# Editing a minibinder against a Pseudomonas CesT family chaperone

The surface covered by this 77-residue minibinder is formed by helices, strands and loops of its target, a CesT family type III secretion system chaperone from Pseudomonas. Nothing was tested at the bench: the structures and all changes in binding are a model's predictions.

Target sequence: MNAFATGQLEYSLKKLGYDAAALQALREEGYLLWKGKNDQTSLLVPSADLDALFVINTLSYIDPEHDGRLLALALHLNLSPVHTMSACIALDVEQNTLCLRYTHDLGGSGADTLLLALENAQALAEQVRQVIETFRRDQGRPSGQTSLSRQSSALMR

Starting binder: SKKLLKDFLKEQLEEAAEYVKNNPEISKYFSISFIKDMKEKLDKYLSSDDDDDELEKEVFRTPVFFLSLFNSFIKSQ

Predicted starting complex, target first:
């Protein structure tokens, strides 16, 4: 880590509207939350060298009993023929969530493009969520029971 | 090299476009308007000679990732 990388990170975050309290929270917690335009929230995590920012968007909660095929799809989607790609799909085993992790380089004009990167990552995550939703529906029992009263529907059988 | 990468991506984009044309059920998985937007950005990238614009590079990173994701998905079907 060096002072230039620390300065670029803080400059980038101040341009997004974070104040000193938020930057202190970042130093203490190791992450920040960024709310996008469509009620999406991204997790922002600096790299160890502070030269990049991981932008993490939750894609889906994973039921380990039923989502084995979805996890296999996620691994397959990570097979990239282009080594310059900055995103991957990852499993957070502590939260049982699939996440899209986008890596934004803070060097060069990176500080000036951070907002665009955040918006693009959230748009991509929304598209991947649609794929997941359809994949579950086409593979059998829908996992899109996000409505209230799923227990009530089962009782009416 | 960059030319080799762009030639590979052009082939991948042509394969993806042909698949979308021949498989209308793909709209269950991927928004057609999102595919069109990504294709427009990829076409710009593939025709560009300017390698040094960091803003342009950021604009194209997501479409390149999407193309790879899309082609991996259709091969899994």
């Amino acid at each position: 880590m060096n002072a230039f990388a620390t300065g670029q990170l803080e400059y980038s975050l101040k341009k997004l509207g974070y104040d000193a309290a938020a930057l202190q929270a970042l130093r203490e917690e190791g992450y920040l939350l960024w709310k996008g335009k469509n009620d999406q929230t991204s997790l922002l995590v600096p790299s160890a060298d502070l030269d990049a920012l991981f932008v993490i968007n939750t894609l889906s909660y994973i039921d380990p009993e039923h989502d084995g095929r979805l996890l296999a799809l996620a691994l397959h989607l990570n097979l990239s023929p282009v080594h310059t790609m900055s995103a991957c799909i990852a499993l957070d085993v502590e939260q049982n969530t699939l996440c899209l992790r986008y890596t934004h380089d803070l060097g060069g004009s990176g500080a000036d493009t951070l907002l665009l990167a955040l918006e693009n990552a959230q748009a991509l995550a929304e598209q991947v969520r649609q794929v997941i939703e359809t994949f579950r529906r086409d593979q059998g029992r829908p996992s899109g029971q996000t409505s209230l009263s799923r227990q009530s529907s089962a009782l009416m059988r | 090299s960059k030319k080799l990468l762009k030639d590979f991506l052009k082939e991948q984009l042509e394969e993806a476009a042909e698949y979308v044309k021949n498989n209308p059920e793909i709209s269950k998985y991927f928004s057609i308007s999102f595919i069109k937007d990504m294709k427009e950005k990829l076409d710009k990238y593939l025709s560009s000679d300017d390698d040094d614009d960091e803003l342009e590079k950021e604009v194209f990173r997501t479409p390149v990732f999407f193309l790879s994701l899309f082609n991996s998905f259709i091969k899994s079907q």

The starting binder could not be placed reliably on the target. Each design was built from, and compared with, the best one so far, called the baseline. All edited positions belong to the binder.

## 1. Position 30

With F to K at position 30, predicted binding was weaker, and the edit was dropped. Neither version had a dependable pose, so the comparison was uncertain and no contact at this loop position could explain it.

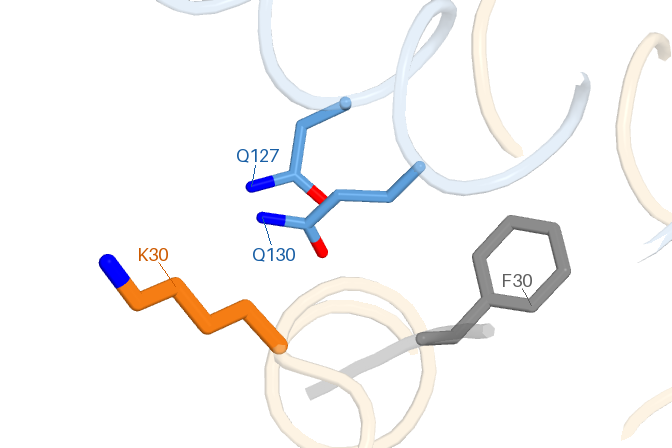
F to K at position 30 near target Q127 and Q130, with the old binder laid onto the new pose (old side chain gray, new orange, target residues blue). Throughout, dashed lines are the polar contacts of just the one model drawn; the text follows the consensus of the predictions, so the two can differ.

## 2. Position 62

T to A at position 62 made predicted binding much stronger and set a new baseline. The binder now took a well-defined pose, with A62 in helix 3 resting against target N120 and L124. Alanine is smaller than threonine and favors helices, so it may have let helix 3 sit closer to the target.

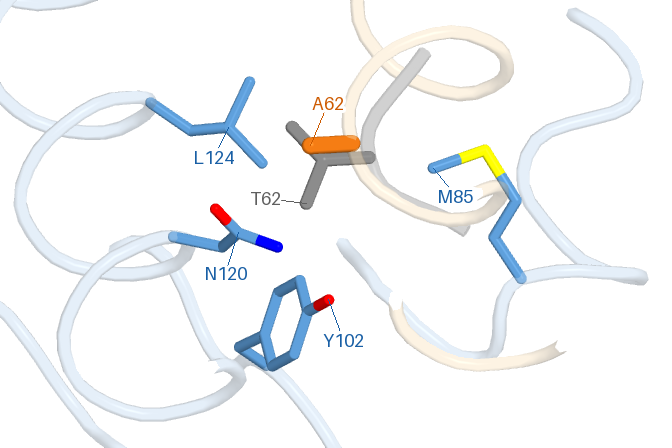
T to A at position 62, with target M85, Y102, N120 and L124.

## 3. Position 30

The design with F to M at position 30 was predicted to bind far worse and was discarded. F30 had lain against target Q127 and V131; with methionine, the pose became uncertain. A flexible hydrophobic chain apparently could not replace the flat ring.

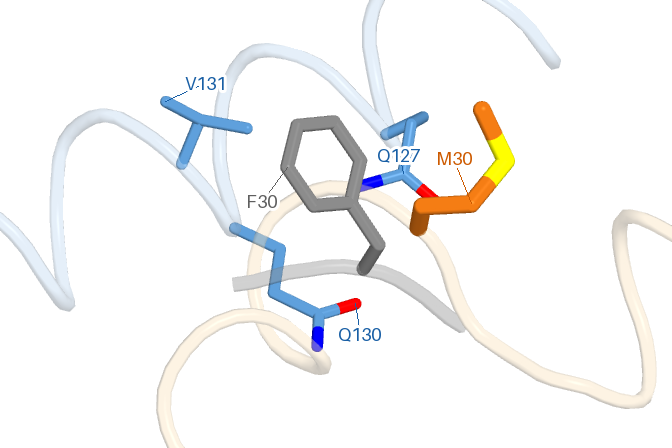
F to M at position 30, laid onto the baseline pose, with target Q127, Q130 and V131.

## 4. Positions 34 and 76

F to Q at position 34, together with S to L at position 76, greatly reduced predicted binding, and neither was kept. F34 in helix 2 had covered target A123, L124 and Q127, whereas glutamine reached only Q127. Position 76 still touched target H76.

Binder E58 gained hydrogen bonds to target N120, but the backbones of binder K28 and S31 lost theirs to target Q130 and Q127, and binder A62 left target L124. Reduced hydrophobic cover was a plausible cause, although the edits were not separated.

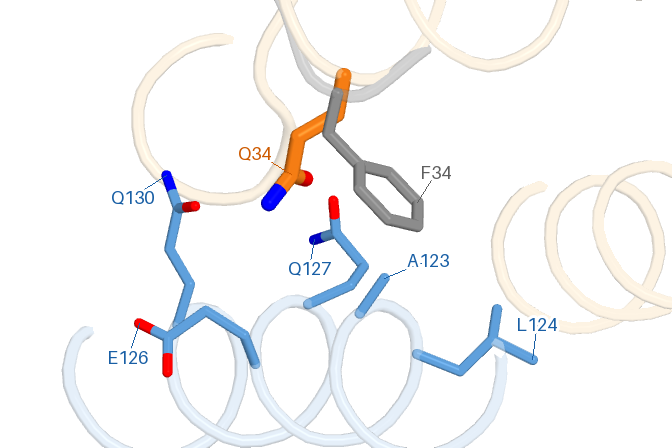
F to Q at position 34, with target A123, L124, E126, Q127 and Q130.

## 5. Position 54

Predicted binding improved with E to A at position 54, which joined the baseline. Both residues, in helix 3, lay against target G108, so the contacts did not explain the gain. Removing a charge or stabilizing the helix may have helped.

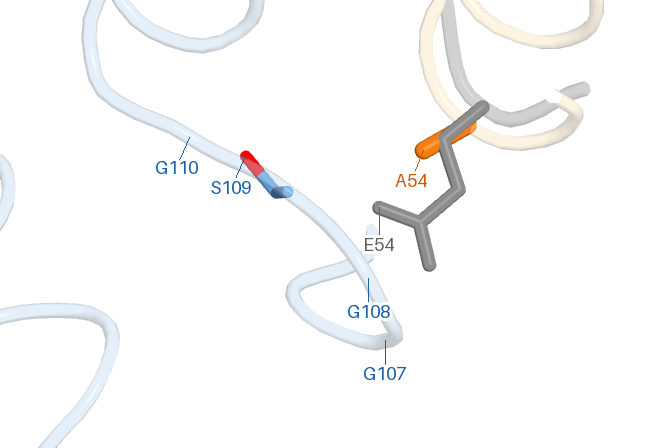
E to A at position 54, beside target G107, G108, S109 and G110.

## 6. Position 30

F to R at position 30 was expected to give a much weaker binder and was rejected. In this baseline F30 rested on target V131, and arginine left no reliable pose. A charged side chain probably made a poor partner for the nonpolar valine.

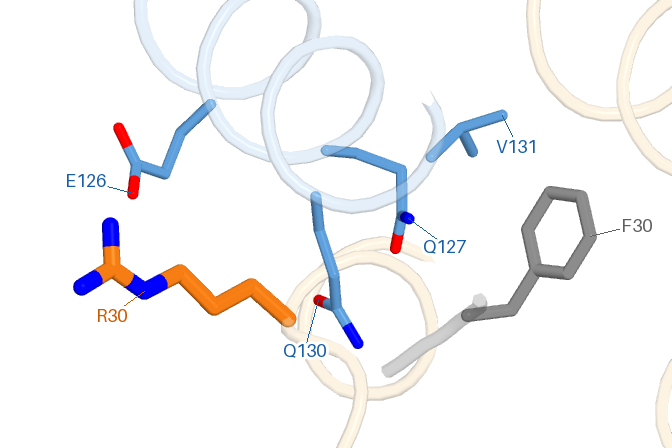
F to R at position 30, laid onto the baseline pose, with target E126, Q127, Q130 and V131.

## 7. Position 30

After F to Y at position 30, predicted binding was far weaker, so phenylalanine stayed. Tyrosine adds only a hydroxyl to the ring that met target V131, yet the pose became uncertain. With lysine, methionine and arginine also unfavorable, the position appeared to need both the shape and the nonpolar character of phenylalanine.

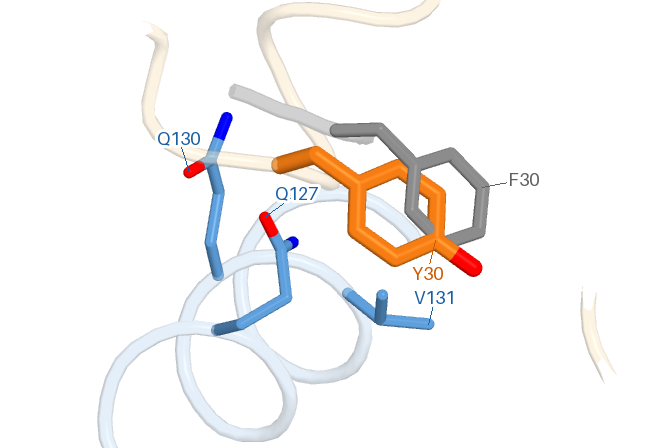
F to Y at position 30, laid onto the baseline pose, with target Q127, Q130 and V131.

## 8. Positions 23 and 34

N to D at position 23 and F to N at position 34 together sharply reduced predicted binding and were discarded. Loop position 23 made no lasting target contact in either form. N34 only grazed target Q127, giving up the packing on A123 and L124.

Binder E58 again gained hydrogen bonds to target N120, while binder K41 lost its bond there. Binder Y29 and A54 also left target F135 and G108, respectively. The pattern suggested that a polar residue suited position 34 poorly, though an effect of D23 could not be excluded.

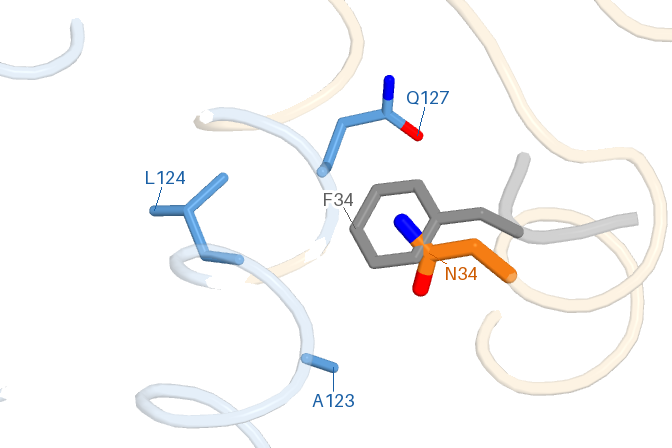
F to N at position 34, with target A123, L124 and Q127.

## 9. Positions 61 and 64

The design combining R to K at position 61 with V to N at position 64 was predicted to bind better and became the baseline. Like arginine, K61 packed against target S86 and Y102 and hydrogen-bonded to the backbone of T103, but it added a salt bridge to target D105. V64 had made no persistent contact, and N64 just brushed target V82. Either the new charge pair or the polar residue at the interface edge could have contributed.

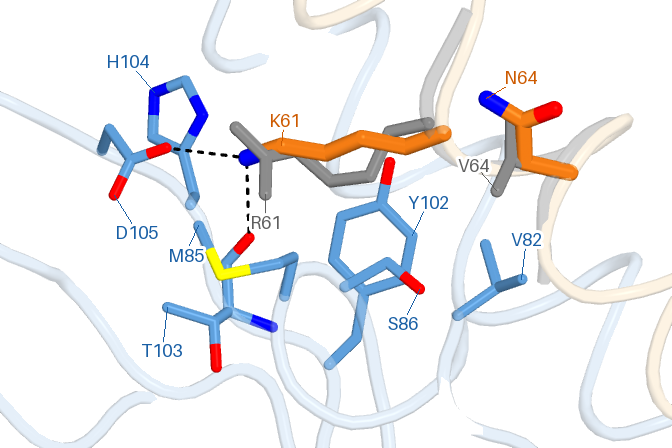
R to K at position 61 and V to N at position 64, with target V82, S86, Y102, T103 and D105.

## 10. Position 28

K to L at position 28 left predicted binding essentially unchanged and was not adopted. Leucine lost the packing on target T134 and the salt bridge to D138, but the loop's backbone still hydrogen-bonded to target Q130 and T134. The backbone therefore seemed to matter more here than the side chain.

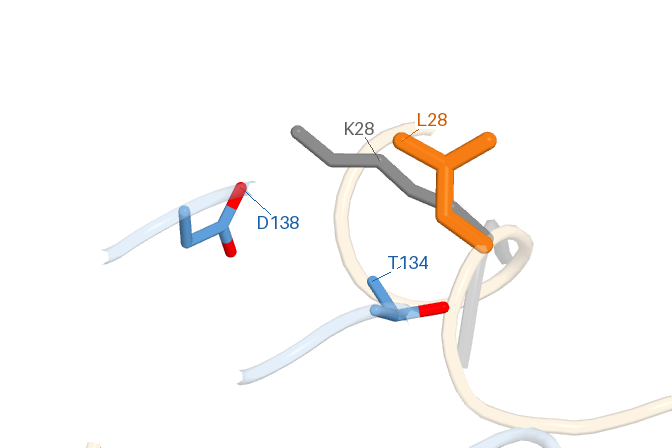
K to L at position 28, with target T134 and D138.

## 11. Position 58

With E to D at position 58, predicted binding was much weaker, and glutamate was retained. E58 had hydrogen-bonded to target Y102 and H104 while packing on Y102, T113, L116 and A117. Aspartate kept H104 and L116 and formed hydrogen bonds to target T113 and, through its backbone, N120, but lost Y102 and A117. Since the charge was the same, the shorter reach was the likely problem.

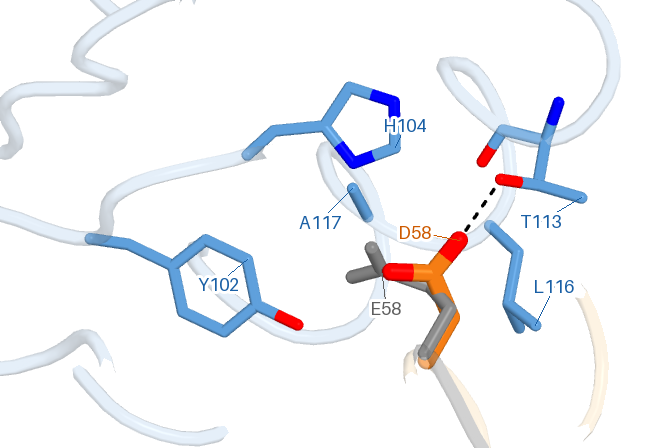
E to D at position 58, with target Y102, H104, T113, L116 and A117.

## 12. Positions 52 and 62

D to Y at position 52, paired with A to K at position 62, was expected to yield a far weaker binder; both edits were dropped. The variant had no trustworthy pose. Loop residue D52 had made no regular target contact, whereas A62 had fitted against target N120 and L124. Crowding by lysine would agree with the earlier preference for alanine over threonine, but it was not tested alone.

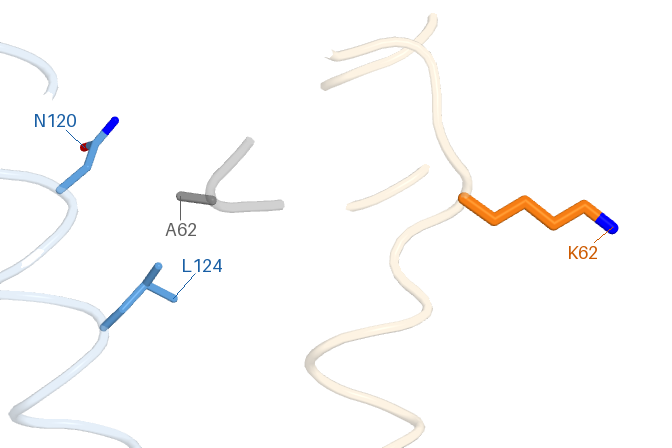
A to K at position 62, laid onto the baseline pose, with target N120 and L124.

## 13. Position 64

N to F at position 64 reduced predicted binding and was not kept. The ring packed against target V82, which asparagine had only skimmed. The added contact did not account for the decline, and showed that more packing need not improve a design.

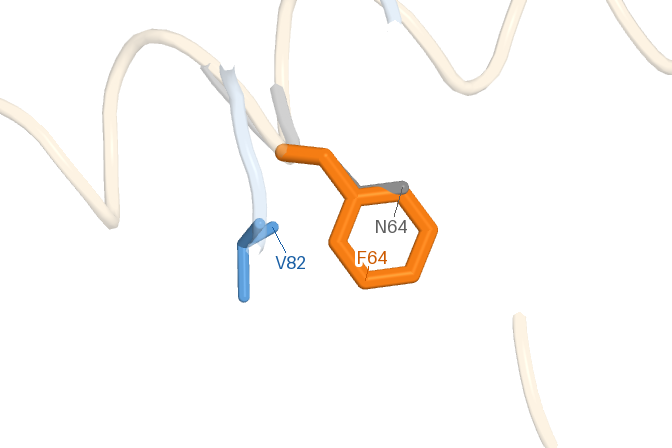
N to F at position 64, beside target V82.

## 14. Positions 34 and 76

For F to L at position 34 with S to F at position 76, predicted binding was about the same, and the baseline stood. L34 kept target Q127 but lost A123 and L124. F76 packed on target L73, H76 and F135, where serine had only brushed L73 and H76, and binder V59 gained contact with target L116. A gain at one site may have offset a loss at the other.

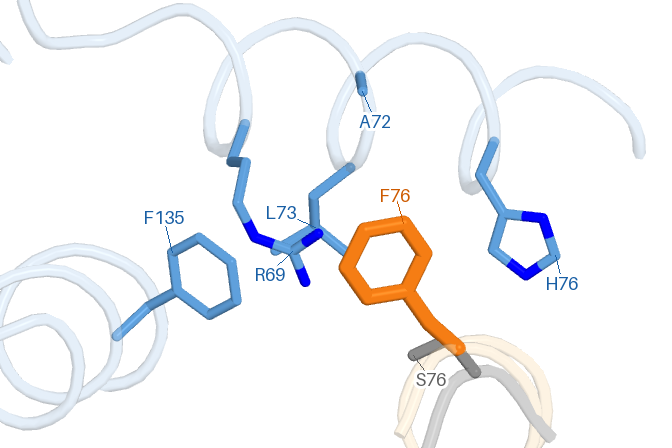
S to F at position 76, with target R69, A72, L73, H76 and F135.

## 15. Position 69

The design with L to D at position 69 was predicted to bind much worse and was rejected. L69 in helix 3 had packed on target L77, and with aspartate the binder could no longer be placed reliably. A carboxylate was probably costly at this hydrophobic contact and may also have weakened the helix.

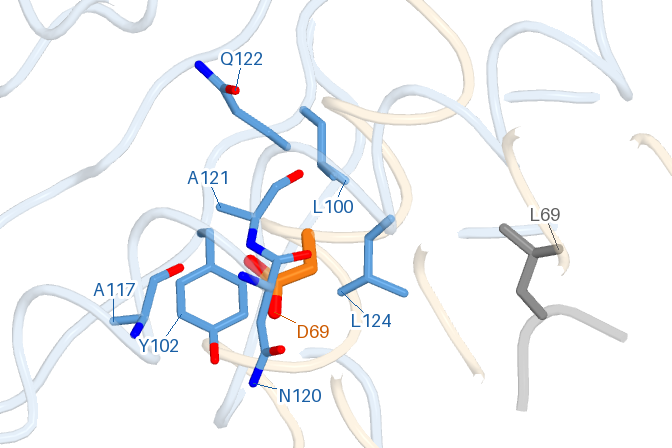
L to D at position 69, laid onto the baseline pose, with target residues including L100, Y102, N120 and L124.

## 16. Position 65

Predicted binding held steady with F to L at position 65, which was not carried forward. Leucine kept target A87 and L124 and exchanged H83 and L100 for Y102. Binder F30 gained target Q127, while binder A62 and L69 lost target L124 and L77, respectively. This largely hydrophobic site apparently accepted either nonpolar shape.

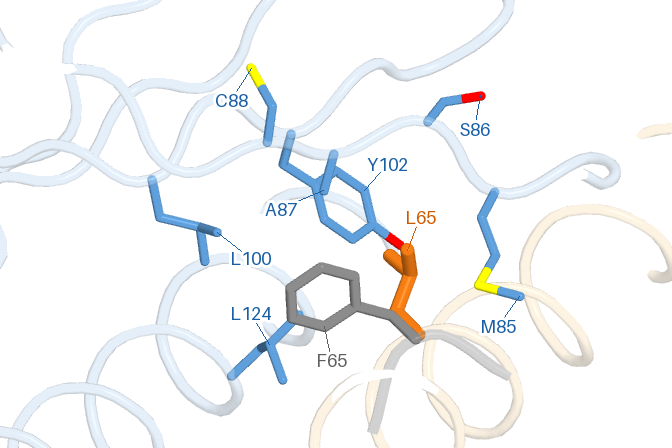
F to L at position 65, with target residues including A87, L100, Y102 and L124.

## 17. Position 20

V to I at position 20 left predicted binding unchanged, and valine remained. Neither residue in helix 1 made sustained contact with the target, consistent with a conservative swap away from the interface.

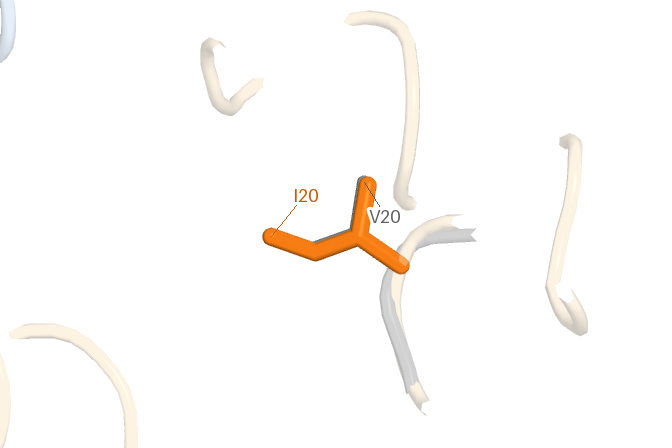
V to I at position 20, with no target residue near enough to draw.

## 18. Position 64

N to L at position 64 was expected to give a weaker binder and was discarded. Like asparagine, leucine scarcely met target V82. Binder F30 and V59 gained packing on target Q127 and L116, respectively, so the contacts did not explain the loss. Taken with the phenylalanine result, it suggested a preference for a small polar residue.

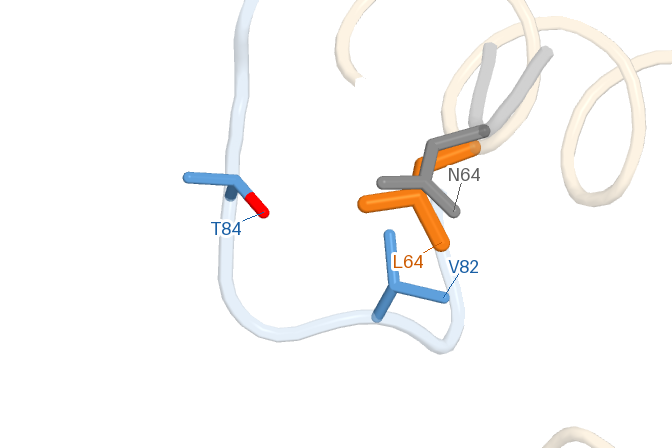
N to L at position 64, with target V82 and T84.

## 19. Positions 34 and 69

F to M at position 34 and L to K at position 69 together made predicted binding far weaker, and both were dropped. M34 retained target A123 and Q127 but lost L124. K69 still packed on target L77 and added a hydrogen bond to its backbone, while binder K28 came close to the like-charged target R141. Lost hydrophobic cover, a charge beside L77 or that repulsion could each have contributed.

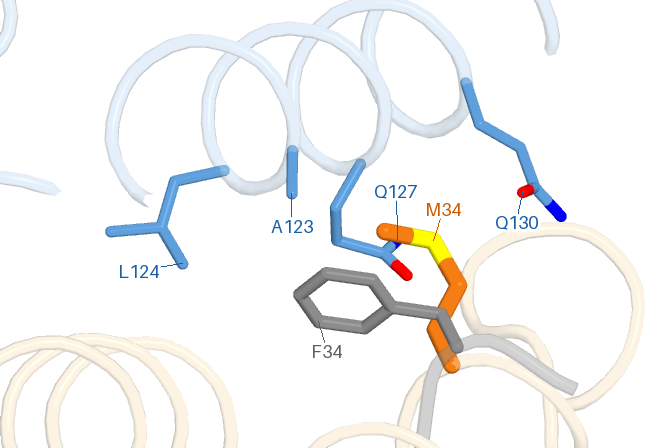
F to M at position 34, with target A123, L124, Q127 and Q130.

## The best design

Design 9 was the best overall, with a confidently modelled interface and much stronger predicted binding than the start. It carried T to A at position 62, E to A at position 54, R to K at position 61 and V to N at position 64.

Final binder: SKKLLKDFLKEQLEEAAEYVKNNPEISKYFSISFIKDMKEKLDKYLSSDDDDDALEKEVFKAPNFFLSLFNSFIKSQ

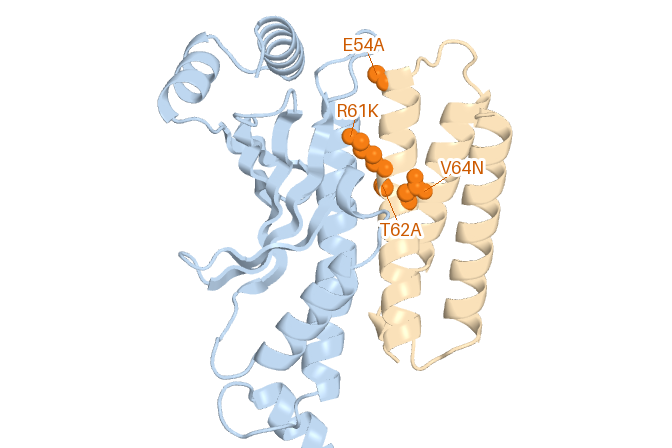
The final complex, with the target pale blue, the binder pale orange and side chains that differ from the start as orange spheres.

## What the target wants from a binder

The predictions favored helix 3 lying across the target's strands and neighboring helices. They favored a small alanine at binder position 62 against target N120 and L124, a full-length glutamate at 58 reaching target Y102 and H104, and leucine at 69 on target L77. Phenylalanine or leucine served at 65. Alanine was preferred to glutamate at 54, and lysine at 61, bridging to target D105, was favored in combination with asparagine at 64.

Along the target helix bearing Q127 and V131, the binder's loop supplied backbone hydrogen bonds from positions 28, 29 and 31, and phenylalanine was favored at 30. Hydrophobic cover at 34 also appeared useful, although that evidence came only from paired edits.

The predictions argued against replacing F30, shortening E58, enlarging A62, and placing polar residues at 34, charges at 69 or bulky hydrophobic residues at 64.